The target was Cytoplasmic protein.

Target sequence: MSSTSYAEKYRHIDFRKNPEQYCIGKGEQGVLIAEPYKSEILPHWRFKTPEIAKDSAARIYELFLNYKKVNDFVGMDMARKFLQMGFTRSRRYANHSSGRKYVNNKKQPQEEHSEQSEKAKSAAVFLEFLRKVKNDEVYKKLYAAHKKLEKNRIPDDY

Starting binder sequence: MTLLEFVQKNYDFLKKQISKADTSNKEELYKEAKKALEDGKEDVKNGKSVEPFLDALLDIYEEL

Modelled complex:
Amino acid sequence: MSSTSYAEKYRHIDFRKNPEQYCIGKGEQGVLIAEPYKSEILPHWRFKTPEIAKDSAARIYELFLNYKKVNDFVGMDMARKFLQMGFTRSRRYANHSSGRKYVNNKKQPQEEHSEQSEKAKSAAVFLEFLRKVKNDEVYKKLYAAHKKLEKNRIPDDY
Amino acid sequence: MTLLEFVQKNYDFLKKQISKADTSNKEELYKEAKKALEDGKEDVKNGKSVEPFLDALLDIYEEL
């Protein structure tokens, strides 16, 4: 499902007030759309270096735990989506620049090599926190409950 | 909020994040962000997806 389709359908919804309308979707689908959680979490999302990624992932995990404390599944799942996006994007750029030190990149070969290694380490940081979220027993219970809610709702995917 | 407003809001937020970043290439990032904004607005006016716009913003986040 394209972001335009998702944005057109969901950009107007306050998911804190209407959590039953939230669709988990695949991967990090809707992560840049679903409010108010996107606006609450995106300011903390960074992945340039492993140190930055560690602070970012830890802060997002704190938000996840705060959402968990008040049983806010949509917030918990949005935090998971940002961790997942941190992983997928860091992994993409770790692989993207492999052997491409020469694309307009005059930042010296050593810096280019460091950037590839750094992005791979950033990906590992997000993956570790993503696993913590996915293994959280409360998250798993709420996830299953929300999937049942979605199944019993009128299908509007496709 | 319209799709044009959605595109503008995401651009405004990214511009603020660039201003806070500790990086030496901010002017280049502002230029890339503005290009993404202009392309995104044009795509929306032509009924096209916002996905390329969002992807371009995430490419800029890679530098932050």

All structures and outcomes described here were predicted computationally, and none was measured experimentally.

## Round 1: V50W/D55Y

V50W/D55Y amounted to a severe downgrade to predicted binding and was discarded. In helix 3 of the binder, V50 had made a backbone hydrogen bond to target T4, and D55 had formed salt bridges with target R89 and R92. The variant could not be placed reliably on the target, so neither aromatic side chain could be singled out as the cause.

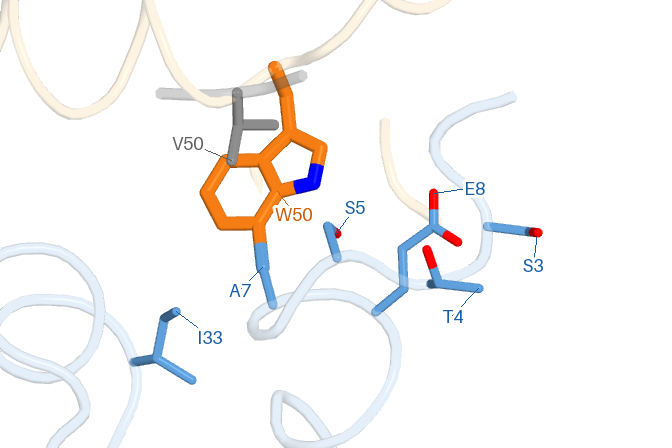
V50W beside target T4, A7 and I33, with the old side chain in gray, the new one in orange and target residues in blue. These views use one predicted model apiece and draw its polar contacts as dashes; some don't hold up in repeat predictions, and the text doesn't count them.

## Round 2: L3M

When L3M was introduced, predicted affinity rose, and the variant became the parent sequence. In helix 1, leucine had rested against target E8 and R11, and methionine kept these contacts while also reaching A7. Its longer, more flexible nonpolar side chain probably followed this surface more closely.

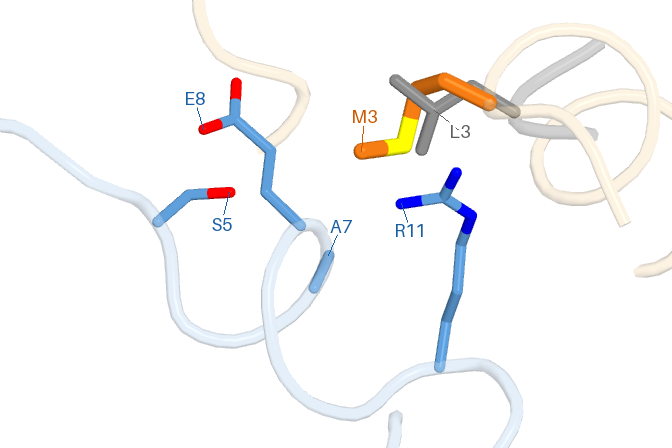
L3M with target A7, E8 and R11.

## Round 3: M3H/E32M/D55H/E62V

M3H/E32M/D55H/E62V left a weaker predicted binder than the parent sequence and was not kept. Binder H3 hydrogen-bonded to target R11 but lost A7, while binder H55 replaced the aspartate's salt bridges with a hydrogen bond to target R89. In helix 3, V62 retained target F47 but lost Y93 and K119. Position 32, in helix 2, made no stable contact in either form. The cost could not be assigned to any one mutation.

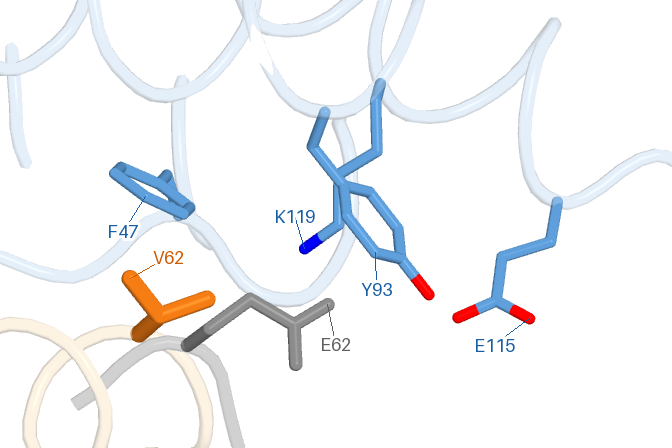
E62V with target F47, Y93, E115 and K119.

## Round 4: E62S

In the E62S variant, predicted recognition of the target improved over the parent sequence, and the mutation was carried forward. Serine still touched target F47 and Y93, giving up the salt bridge to target K119 but also removing a negative charge near target E115. Relief of that repulsion, or the smaller size, may have outweighed the lost pairing. Binder Q17 also gained contact with target P43.

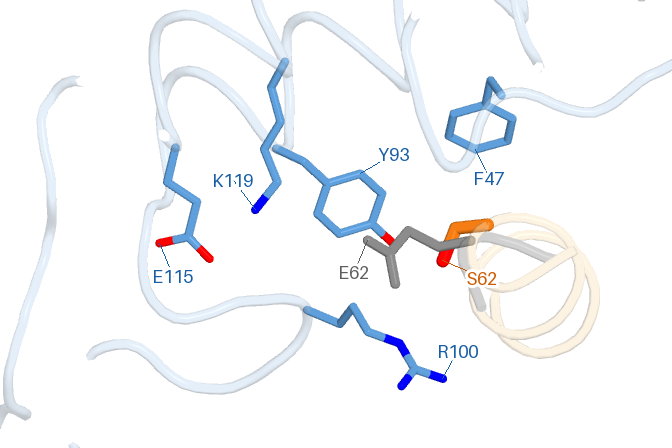
E62S with target F47, Y93, E115 and K119.

## Round 5: F6I

The effect of F6I on predicted binding was negative, so F6 was retained. This helix 1 ring had lain against target A7, R11 and I33, whereas isoleucine reached only R11, suggesting that the ring's breadth helped span the patch. Elsewhere, binder K9 gained a salt bridge to target E35, but binder E63 approached the like-charged target E115 and binder Q17 lost target P43.

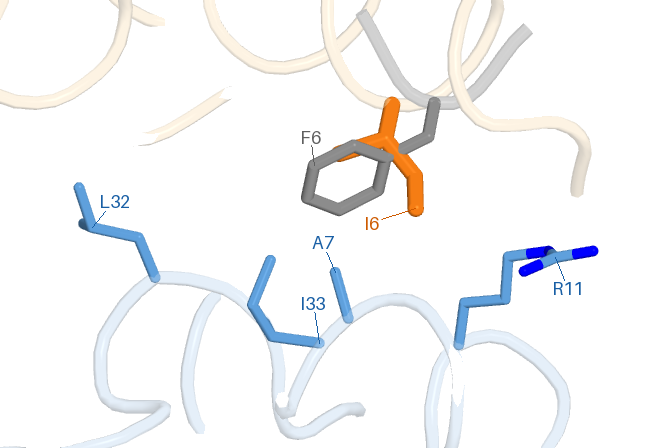
F6I with target A7, R11 and I33.

## Round 6: N10W/E63Q

N10W/E63Q was a large downgrade to predicted binding, and the parent sequence stood. In helix 1, the hydrogen bond from N10 to target K38 gave way to tryptophan packing against target L32, K38 and L42. In helix 3, Q63 lost the glutamate's salt bridge to target R100 and only grazed K48. Binder Y61 gained a hydrogen bond to target R46, but binder F13 and Q17 parted from target P43. Crowding by tryptophan, the lost charge or both could have been responsible.

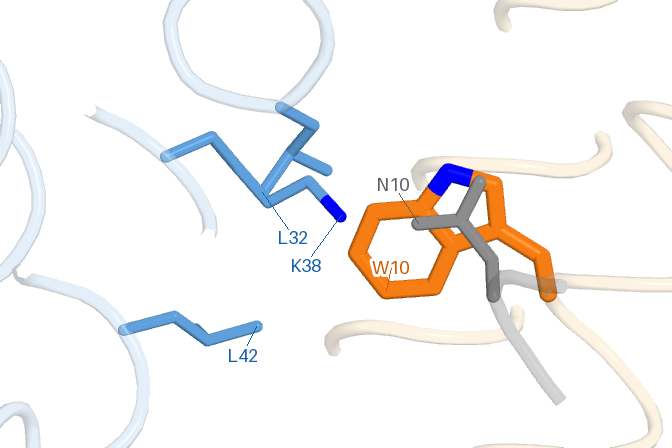
N10W with target L32, K38 and L42.

## Round 7: S62T

When S62T was put into the binder, predicted affinity fell, and serine was kept. Threonine preserved the contacts with target F47 and Y93 and added R89. However, binder D59 lost its hydrogen bond to target Y93, and binder Q17 lost target P43. The extra methyl group may have disturbed the neighboring polar network by more than the added contact repaid.

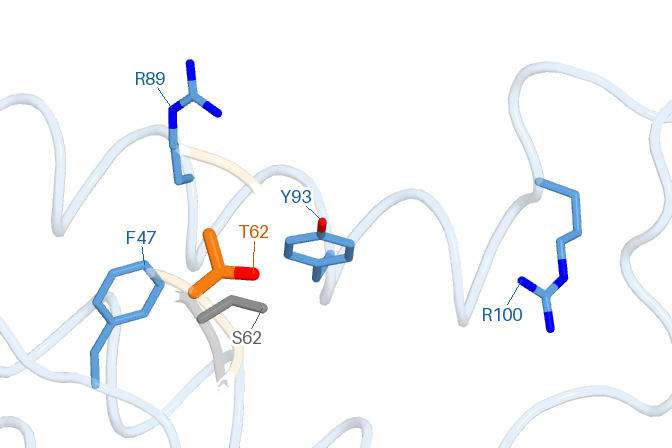
S62T with target F47, R89 and Y93.

## Round 8: D55N

D55N left the binder about as good as the parent sequence in predicted binding and was not adopted. The neutral amide gave up the salt bridge to target R89 and only brushed target E28. Charge at binder position 55 therefore appeared dispensable, perhaps because binder D59 also paired with that arginine.

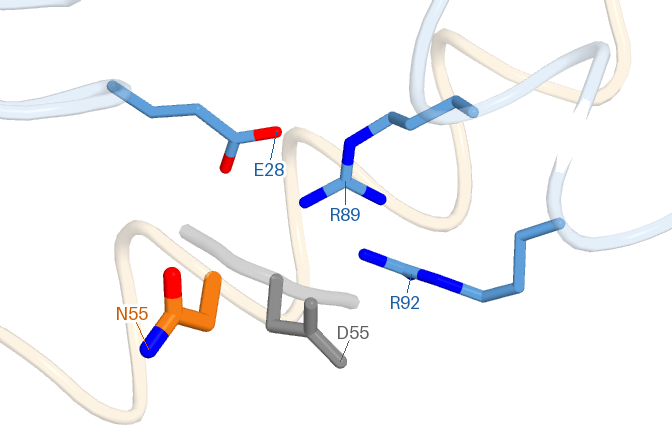
D55N with target E28, R89 and R92.

## Round 9: N10Y/D59N/I60R/L64R

In the N10Y/D59N/I60R/L64R variant, predicted recognition was far poorer than in the parent sequence, which was retained. Binder N10 had hydrogen-bonded to target K38, and binder D59 had engaged target R89 and Y93. Binder I60 had made no lasting contact, and the terminal L64 had only skimmed target R46, K48 and I52. No dependable bound arrangement emerged, so the cause remained uncertain, although removing an acid and adding arginines near a basic surface may have been unfavorable.

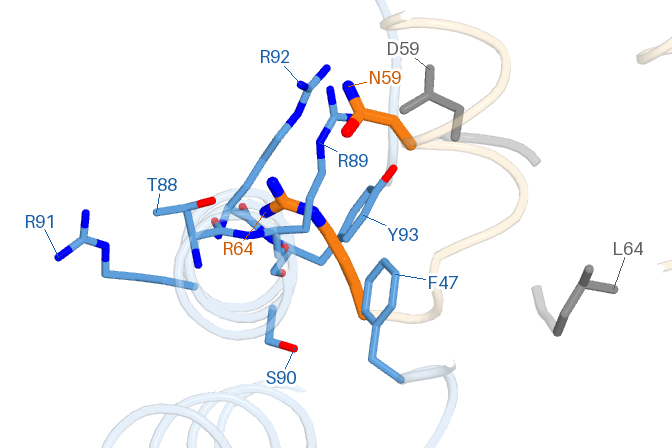
D59N and L64R, with the variant overlaid on the parent's pose, near target F47, R89, R92 and Y93.

## Round 10: M1W

M1W had a negative effect on predicted binding and was dropped. At the binder's N terminus, tryptophan kept the backbone hydrogen bond to target R11, added another to H12 and lay against both residues. These contacts did not explain the decline.

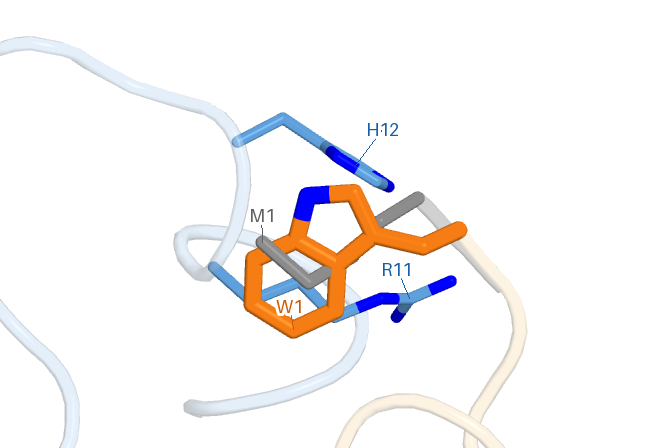
M1W with target R11 and H12.

## Round 11: D55L/L58E/E63R/L64P

D55L/L58E/E63R/L64P represented a major downgrade to predicted binding and was rejected. In helix 3, L58 had nestled against target L32, W45, M85 and R89. Binder D55 and E63 had paired with target R89 and R100, respectively, while binder L64 had made only glancing contacts. A carboxylate in the largely hydrophobic leucine site was a plausible liability, as was the charge reversal at position 63, but the variant gave no reliable complex in which to check either idea.

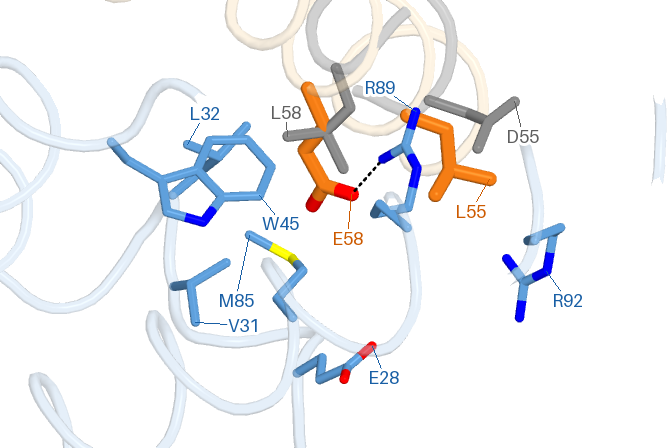
L58E and D55L with target L32, W45, M85 and R89.

## Round 12: M1Q/D55N/D59P/I60M

With M1Q/D55N/D59P/I60M in the binder, predicted affinity fell sharply, and the parent sequence was unchanged. Binder Q1 kept the backbone hydrogen bond to target R11, while binder N55 and M60 made no stable contact. D59P reduced the salt bridge to target R89 and hydrogen bond to Y93 to faint contacts, and binder F6 and Q17 lost target I33 and P43, respectively. Since D55N alone had been tolerated, likely causes were proline distorting helix 3 or the simultaneous removal of the acids at 55 and 59.

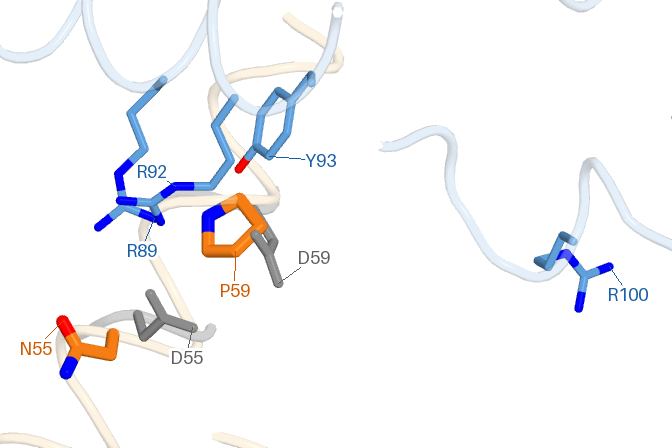
D59P and D55N with target R89, R92 and Y93.

## Round 13: N10Q/K45R

N10Q/K45R produced a stronger predicted binder, which became the parent sequence. Glutamine, one methylene longer than asparagine, hydrogen-bonded to the backbone of target L32 instead of to K38. Binder M1 gained packing against target R11, while binder F6 lost target I33. Position 45, in helix 2, had no persistent target contact before or after, making N10Q the likelier contributor, although it was not tested alone.

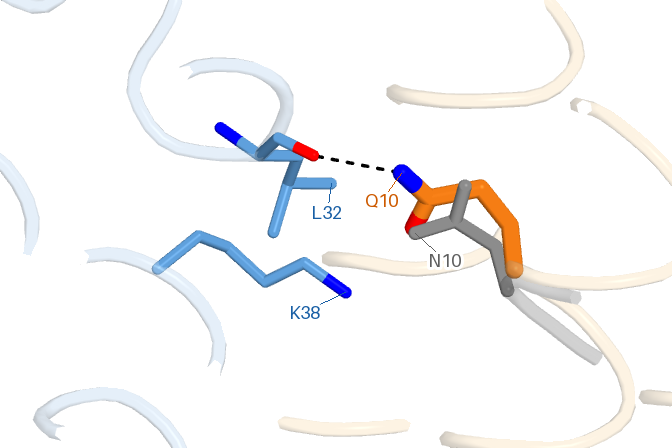
N10Q with target L32 and K38.

## Round 14: M3D

In the M3D variant, predicted recognition was poorer than in the parent sequence, so methionine stayed. Aspartate formed a salt bridge with target R11 but gave up the packing against A7, E8 and R11. Target I33 also lost contact with binder L54 while regaining binder F6. Nonpolar coverage seemed more valuable here than a charge pair, consistent with the gain from L3M.

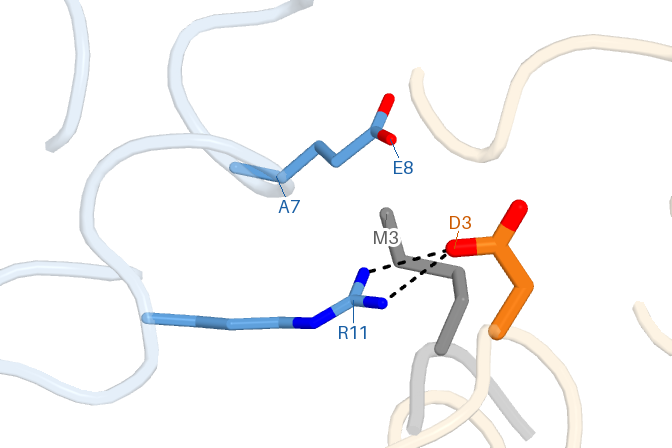
M3D with target A7, E8 and R11.

## Round 15: M1I/F13I/L54R/D59E

The effect of M1I/F13I/L54R/D59E on predicted binding was strongly negative, and the set was discarded. In helix 1, F13 had covered target S39, L42 and P43, but isoleucine reached only L42. In helix 3, R54 kept target L32 but lost I33, and binder E59 contacted target Y93 without the salt bridge to R89. Binder I1 retained only the backbone hydrogen bond to target R11.

Binder K9, Q10 and Q17 gained polar contacts, while binder T23 lost its hydrogen bond to target K48. Reduced hydrophobic packing may have driven the decline, but no mutation was isolated.

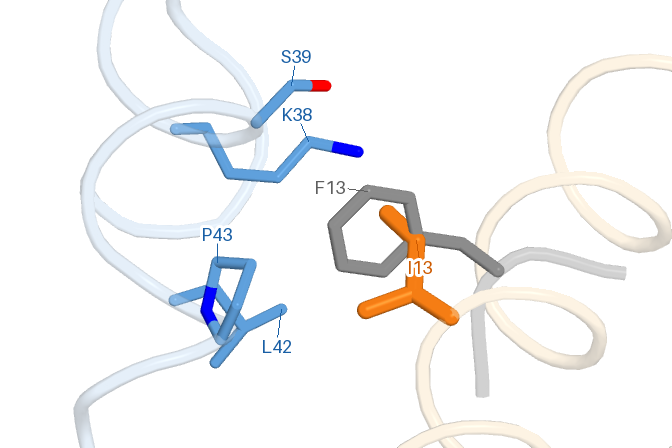
F13I with target S39, L42 and P43.

## Round 16: L14A/N25R/D55N/D59E

L14A/N25R/D55N/D59E was an upgrade to predicted binding, and all four mutations entered the parent sequence. Binder N55 lost the salt bridge to target R89, but binder E59 paired with both R89 and R92 of the target and kept the hydrogen bond to Y93, plausibly through its longer reach. Binder positions 14 (helix 1) and 25 (a loop) made no stable target contact in either form. Binder Y61 gained target L32, while binder T23 and S62 lost target K48 and F47, respectively. The gain could be credited only to the combination.

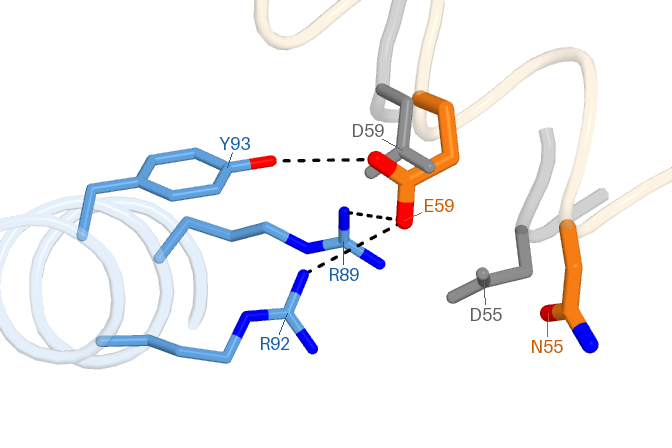
D59E and D55N with target R89, R92 and Y93.

## Round 17: S24N/E59D

When S24N/E59D was introduced, predicted affinity roughly held, and the parent sequence was kept. Binder loop position 24 formed no lasting contact with either side chain. Binder D59 still paired with target R89 but lost R92 and Y93. Unless S24N compensated, those additional glutamate contacts probably mattered less than having an acid beside target R89.

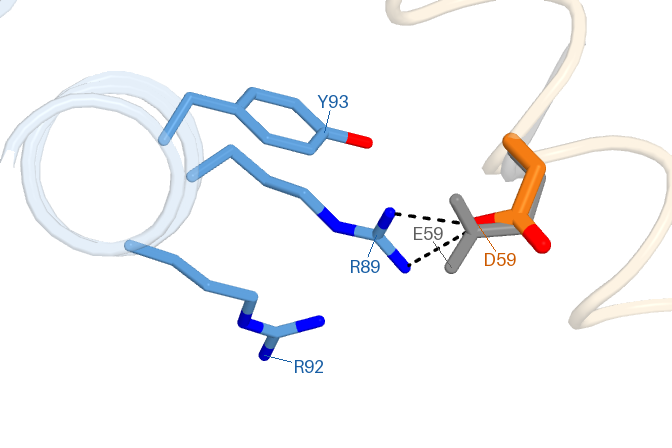
E59D with target R89, R92 and Y93.

## Round 18: F13W/V50L

F13W/V50L left a weaker predicted binder and was not carried forward. Binder W13 stayed against target S39 and P43 but lost L42. Binder L50 made a backbone hydrogen bond to target T4, where valine had only lightly touched target A7. The larger ring may have fitted less well than phenylalanine, although a cost from V50L could not be excluded.

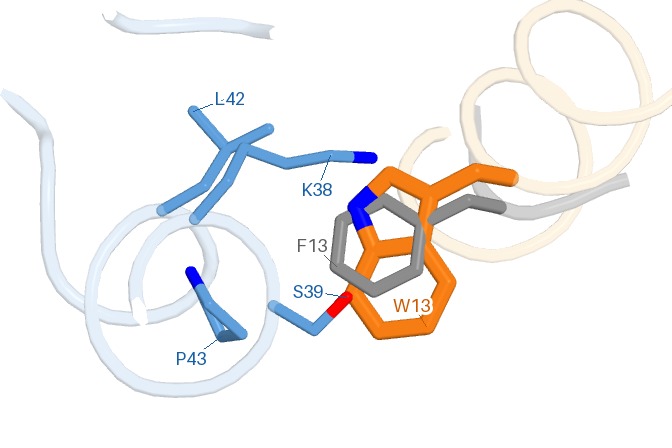
F13W with target S39, L42 and P43.

## Final design

The best design was the round 16 variant, whose predicted binding was far better than that of the starting sequence. It carried L3M/N10Q/L14A/N25R/K45R/D55N/D59E/E62S, and its interface was modeled with confidence.

Final binder sequence: MTMLEFVQKQYDFAKKQISKADTSRKEELYKEAKKALEDGKEDVRNGKSVEPFLNALLEIYSEL

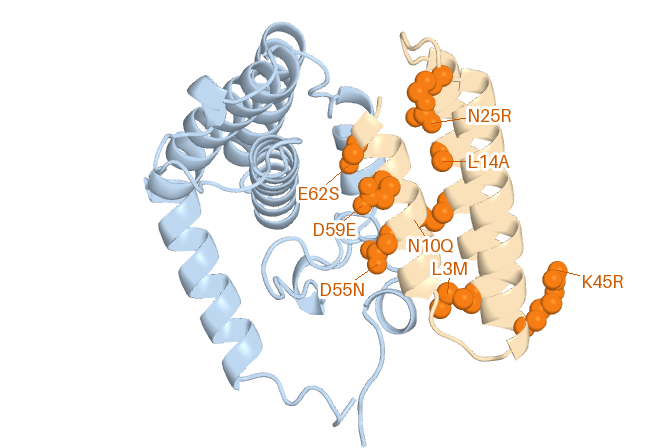
The final complex, with the target in pale blue, the binder in pale orange and side chains that differ from the start as orange spheres.

## What the predictions favored

Binder helices 1 and 3 carried most of the interface. In helix 1, the predictions favored a flexible nonpolar methionine at position 3 and phenylalanine at 6, both against target A7 and R11. Evidence from combined mutations also supported glutamine at 10, bonded to the backbone of target L32, and phenylalanine at 13, across target S39, L42 and P43.

In helix 3, the favored design kept L54, L58 and Y61 against the hydrophobic target surface formed by L32, I33, L42, W45 and M85, although binder Y61 was never varied. Either acid appeared to serve at position 59, facing target R89, and with one present, position 55 could be a neutral asparagine. A small serine was preferred at 62.

Single mutations argued against tryptophan at binder position 1, aspartate at 3, isoleucine at 6, and threonine or glutamate at 62. With less certainty, because they were tested only in combination, the predictions also disfavored large aromatics at 10, charges at 54 or 58, proline within helix 3, and leaving target R89 without an acidic partner.